Scientist: The target is an SGNH/GDSL hydrolase family protein from Klebsiella. Its sequence is MSASDKLVVVIQLGYNDLYYSYTPQQTVDAQEFMIAKFREKIANSRFVISHQAFGWSGVSAPQNWPDFAKWITQKLRKFDNRISEKILVAPAWAQLSYKYGMNETITATSDTGVQTVSLPDDVHPGELGGAQWGDALVAPVLAAWNL

The starting minibinder, 94 residues long, is SMDEEANALAKRLKRRLKAILLDMAAQASDNDGPLADLLNLKLDDDDDDDSITVDISKSSDGSTITITIRFRNPDDPSFDLDVVVIFDIPPHAR

This is the structural model for those sequences.
């Protein structure tokens, strides 16, 4: 058996579907199609279904956040209790802090020097946000890997 | 032991996801920093005994990022792991 036969797929999609006013079920249908397509190519695939941070600025004003959280929850509940299908749900964005993870200027050091990158859009994680996201995914990915 | 190998893999996964997310954030802000420069970051860890490869692609309409991370253990391939992370990029207009 090839060493590449086991695959863990993290599907963290849905923000753009919400932005364009698709229903949770439409998004679920698309992700079910993606799952089926991955399995057609790699039968030993496992899936971690997550979601993006909903916007803290821009598209959704804070008064609308409960409705966006409801939308996301409705999507994720369609994948709940499906471990026998090798599908796990992980609310990875819940470990990202708004103040420290999503609105931080990052500083990167490489062989060519130090770069500073501003992350102004409240959706893309900075340095700590990336660490928070990685922490949130480690256990679900390892759990899916061991299925 | 299996628990020790799983824990080492978890630490490497965390570090690589962090580096990839920082690169993705930089590219989303239209900075010209190449991905290869960020992947050469020194993160003050000792994972030099692990073969990790990363491939990043963006969908043709720019709305979706796919990150493929391959972990290989040359001493024991039963710990080989491929991870694909797929996430969308929100529109810049907010």

What is the site like?

Colleague: The target offers a strand that pairs with the binder's third strand, a largely hydrophobic helix that meets the binder's first helix, and neighboring loops. All structures and binding effects here are computed, not measured.

Scientist: What do L22Q, D37Y and P90V do together?

Colleague: Binder L22 rests on target E127, D37 has no lasting contact, and loop residue P90 meets target Y15, V123 and H124. Computed binding is about the same, so the starting design remains the parent sequence. Q22 touches target A131, while V90 keeps proline's partners and adds a backbone hydrogen bond to H124.

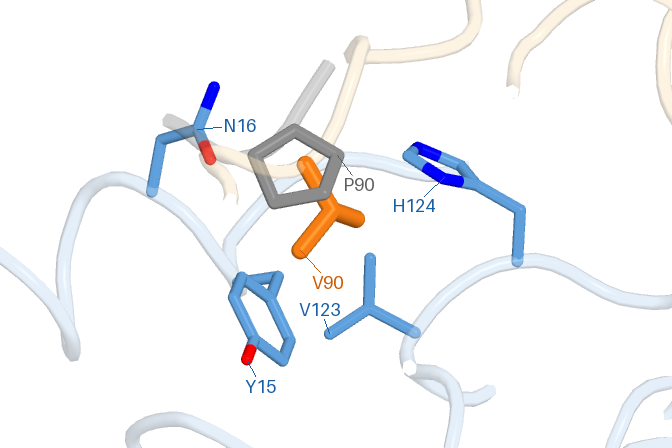
P90V is shown with the old side chain gray, the new one orange, and target Y15, N16, V123 and H124 blue. Dashes in these pictures mark polar contacts in a single prediction; a bond that most other predictions lack is treated as absent in the text.

Scientist: And D82V?

Colleague: Binder D82 pairs with target V8 through its backbone. The change is predicted to be neutral and is not kept. Valine adds packing on target M1 and L7 as the pose shifts, but the retained backbone pairing probably matters more.

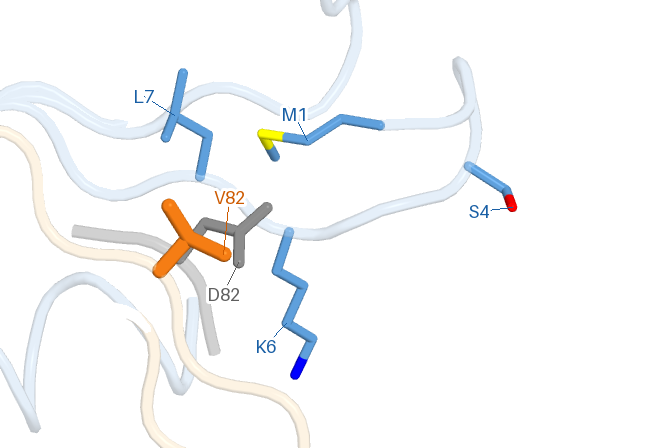
D82V is shown with target M1, S4, K6 and L7.

Scientist: How about L41K, S78I and I86F?

Colleague: Binder loop residues L41 and S78 lack stable contacts; I86 pairs with target V10 and Q12 and sits against L13 and F38. This mutant is a poorer predicted binder. I78 grazes target W145 and F86 additionally reaches V9 and M34, but the pose moves, bringing binder D82 near target D5. Bulk or charge repulsion may be responsible.

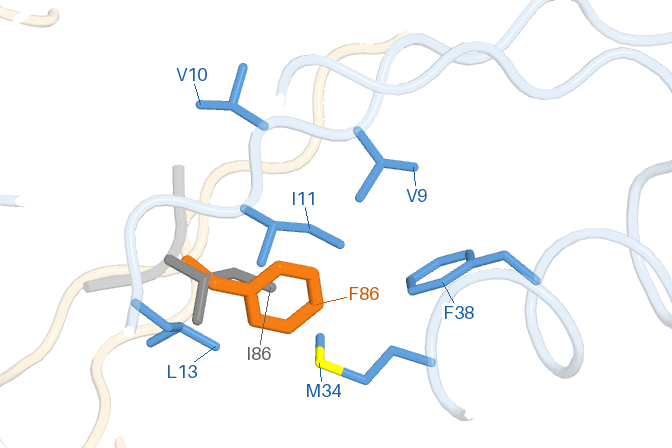
I86F is shown with target V9, L13, M34 and F38.

Scientist: What about R12N, V84I and I89V?

Colleague: Binder R12, in the first helix, has no steady partner. V84 pairs with the target strand and touches its L7; V89's predecessor, I89, bonds to target N16 through its backbone. Computed binding goes up, and this becomes the parent sequence. N12 hydrogen-bonds to target D135 and the A131 backbone, I84 adds target V9 and F38, and V89 keeps the backbone bond. The pose shifts, seating binder M2, E5 and A8 on target H124, P125 and E127. No single change can take the credit.

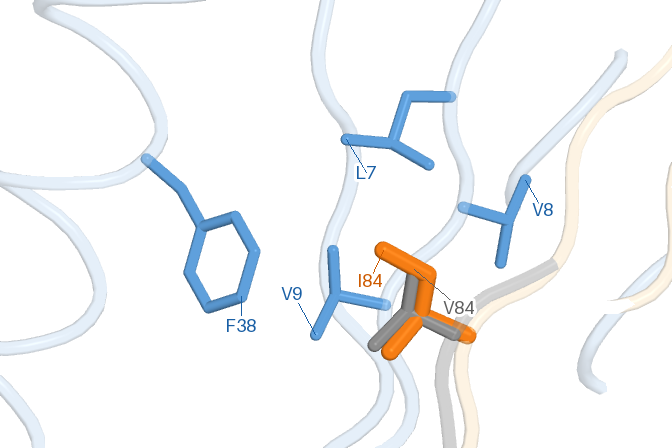
V84I is shown with target L7, V8, V9 and F38.

Scientist: What does V83W do?

Colleague: Binder V83, on the pairing strand, touches target V141. The mutant is expected to be a far weaker binder. No reliable pose emerges, perhaps because tryptophan cannot fit there.

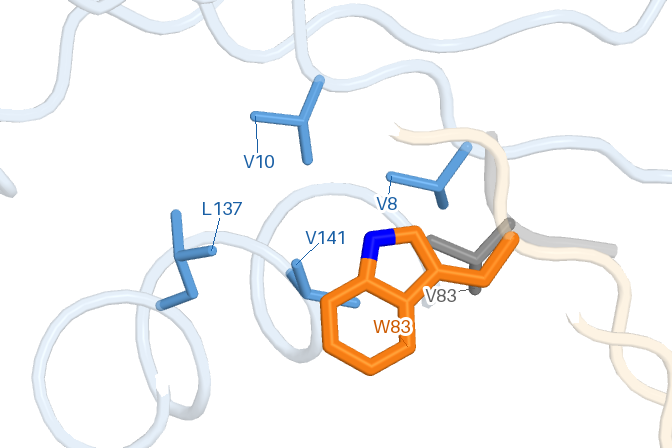
V83W is shown with target V8, V10, L137 and V141.

Scientist: And L13I, L17Q and V85L?

Colleague: Binder L13 now lies against target G134, L137 and V138, L17 against V141 and L142, and V85 against V10 and L137. Computed binding goes down sharply. I13 and Q17 lose their contacts, L85 keeps only V10, and the start of the binder helix disengages. Altered shape and added polarity probably disrupt the hydrophobic seam.

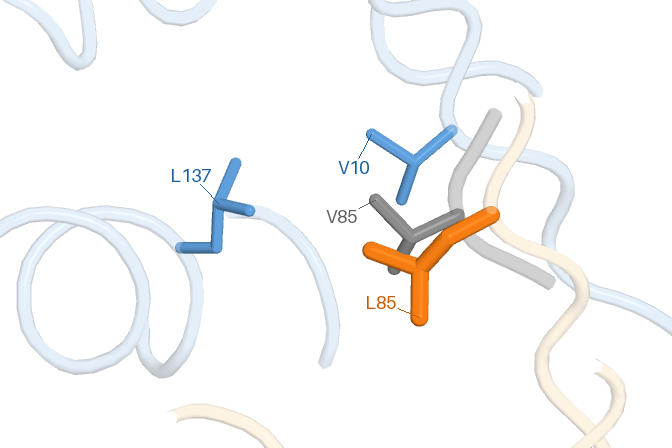
V85L is shown with target V10 and L137.

Scientist: What happens with N12E?

Colleague: Binder N12 hydrogen-bonds to target A131 and D135. The change is computed to be unfavorable. Those bonds vanish, and glutamate ends up near target E127 in a shifted pose. This acidic patch seems to suit a neutral amide better than another negative charge.

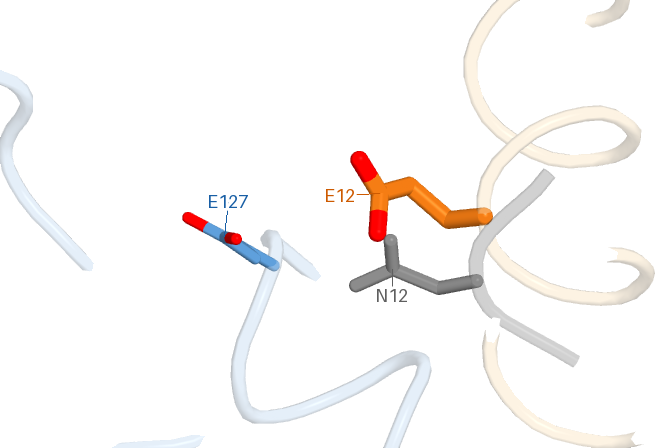
N12E is shown near target E127, with the old binder laid onto the new pose.

Scientist: How do L9V, R72E and V83T fare?

Colleague: Binder L9 covers target G130, W133 and G134, R72 has no regular partner, and V83 meets target V141. Together they are predicted to diminish binding. V9 loses G134, while T83 still touches V141. A shorter helix side chain or a hydroxyl in a nonpolar spot could contribute.

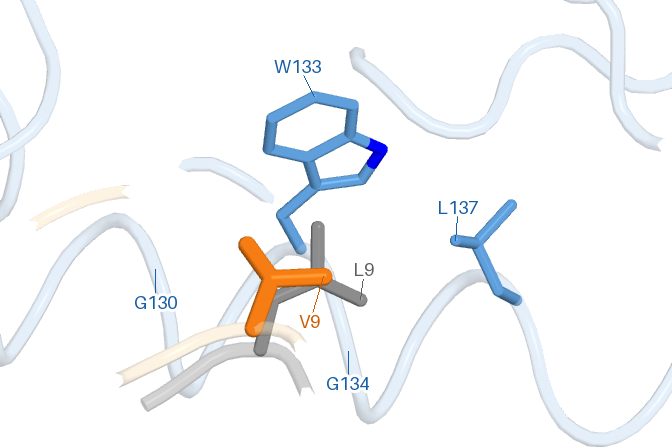
L9V is shown with target G130, W133, G134 and L137.

Scientist: And L13Y alone?

Colleague: Binder L13 sits on the target helix around L137 and V138. This mutant is a poorer predicted binder. Tyrosine finds no stable contact, and the start of the binder helix loses its hold, suggesting the ring fits badly in leucine's place.

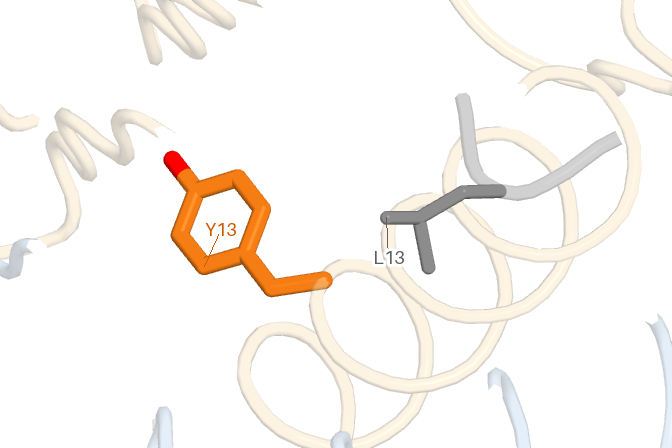
L13Y is shown with the old binder laid onto the new pose and no target residue close enough to draw.

Scientist: What about R72M?

Colleague: Binder R72 lies in a loop without persistent target contact. Computed binding goes down. Methionine has no partner either, and binder M24 loses target W145; the local contacts do not explain this result.

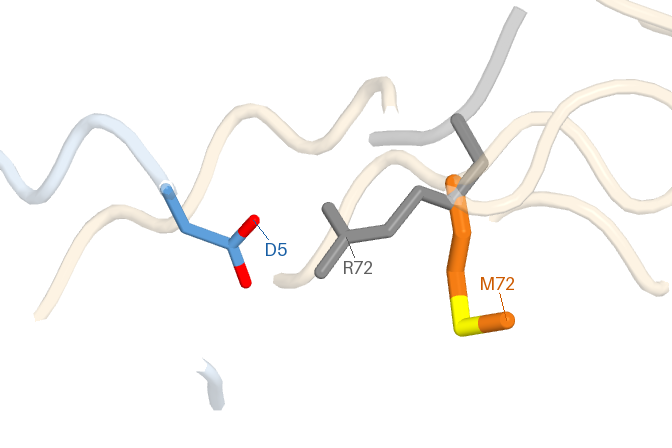
R72M is shown with target D5.

Scientist: And E5F?

Colleague: Binder E5, early in the first helix, touches target P125 and W133. The change is predicted to boost binding and joins the parent sequence. Phenylalanine keeps both partners and adds target G129 and G130, while binder M2 gains P125. The glycines probably leave a flat surface that suits an aromatic ring.

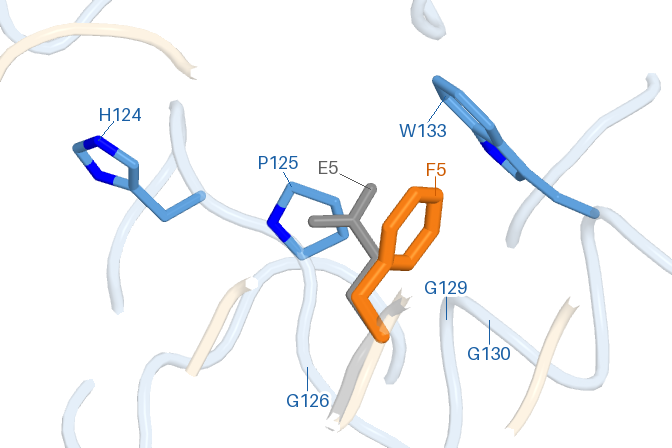
E5F is shown with target P125, G129, G130 and W133.

Scientist: What do L13S, S78M and P91Y do?

Colleague: Binder L13 contacts target L137 and V138, S78 brushes W145, and P91 rests on Y19. This is a much poorer predicted binder. Y91 keeps Y19 and gains a backbone bond to target N16, but S13 and M78 have no lasting contacts and the pose shifts. Losing leucine's packing is a plausible cause, though not isolated here.

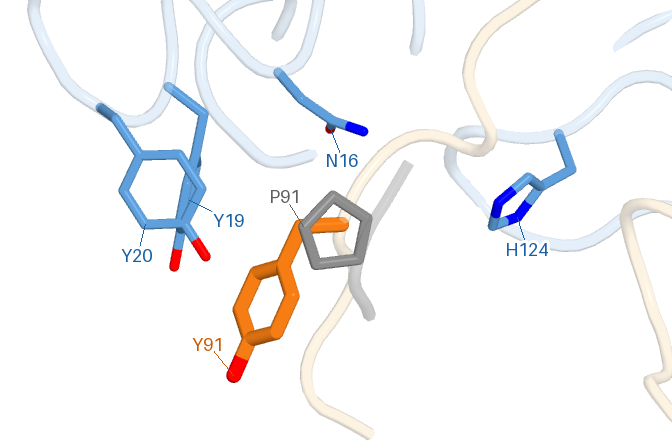
P91Y is shown with target N16, Y19, Y20 and H124.

Scientist: How about V85E?

Colleague: Binder V85 nestles against target V10 and L137. The mutant is expected to be a weaker binder. Glutamate trades L137 for target Q12, and likely pays for placing a charge in nonpolar surroundings.

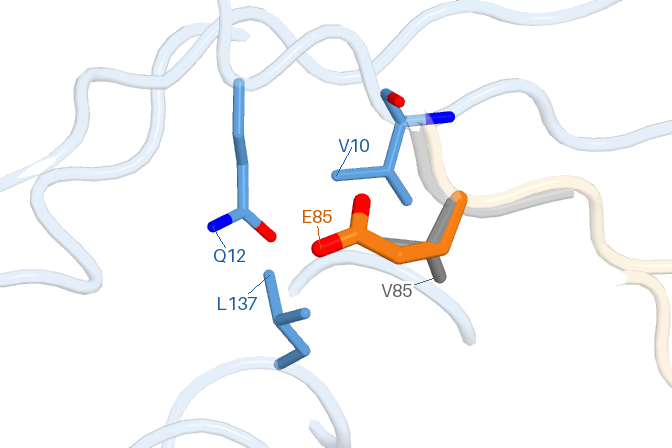
V85E is shown with target V10, Q12 and L137.

Scientist: And A93E?

Colleague: A93, in the binder's tail, only skims target G58. Computed binding is essentially unchanged, so the parent sequence stays. Glutamate hydrogen-bonds to target S57, but water probably competes for such a peripheral bond.

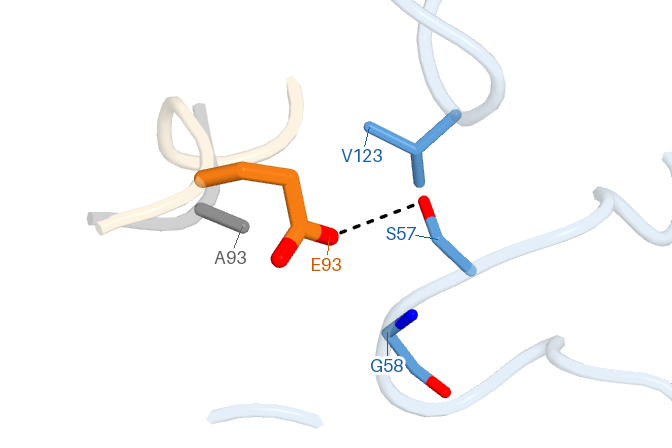
A93E is shown with target S57, G58 and V123.

Scientist: What about L21A, F79D and F87Y?

Colleague: Binder L21 leans on target W145, which F79 lightly touches, and F87 meets target Q12. The combination is computed to be unfavorable. Y87 adds target P125, W133 and a hydrogen bond to Q52, but binder A21, D79 and M24 all leave W145. That lost packing may outweigh the gains.

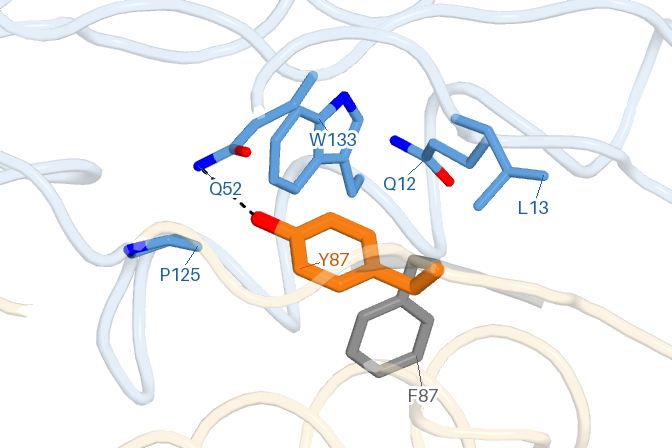
F87Y is shown with target Q12, Q52, P125 and W133.

Scientist: Which design is best overall?

Colleague: The one carrying E5F, R12N, V84I and I89V is a far better predicted binder than the start, with a confidently modelled interface. Its sequence is SMDEFANALAKNLKRRLKAILLDMAAQASDNDGPLADLLNLKLDDDDDDDSITVDISKSSDGSTITITIRFRNPDDPSFDLDVIVIFDVPPHAR

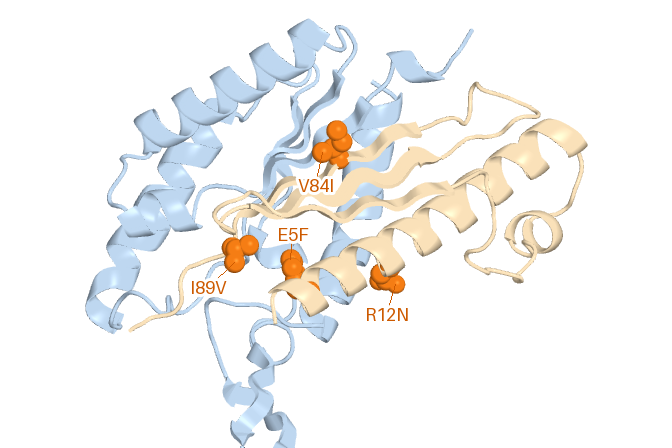
The whole complex is shown with the target pale blue, the binder pale orange, and side chains differing from the start as orange spheres.

Scientist: So what does this target want from a binder?

Colleague: The predictions favor a strand whose backbone at binder positions 82, 84, 86 and 88 pairs with target V8, V10 and Q12, carrying valines at 83 and 85 and isoleucines at 84 and 86. Binder D88 also bonds to the target backbone from G14 to N16, though it is never varied.

On the binder helix, they favor an aromatic ring at 5, a neutral hydrogen-bonding side chain at 12, and leucines at 9, 13, 17 and 21 along the target helix from G130 to W145. Of those leucines, only L13 is tested alone. They disfavor bulky rings at binder positions 13 and 83, negative charge at 12 and 85, and extra contacts that come at the cost of the helix's packing.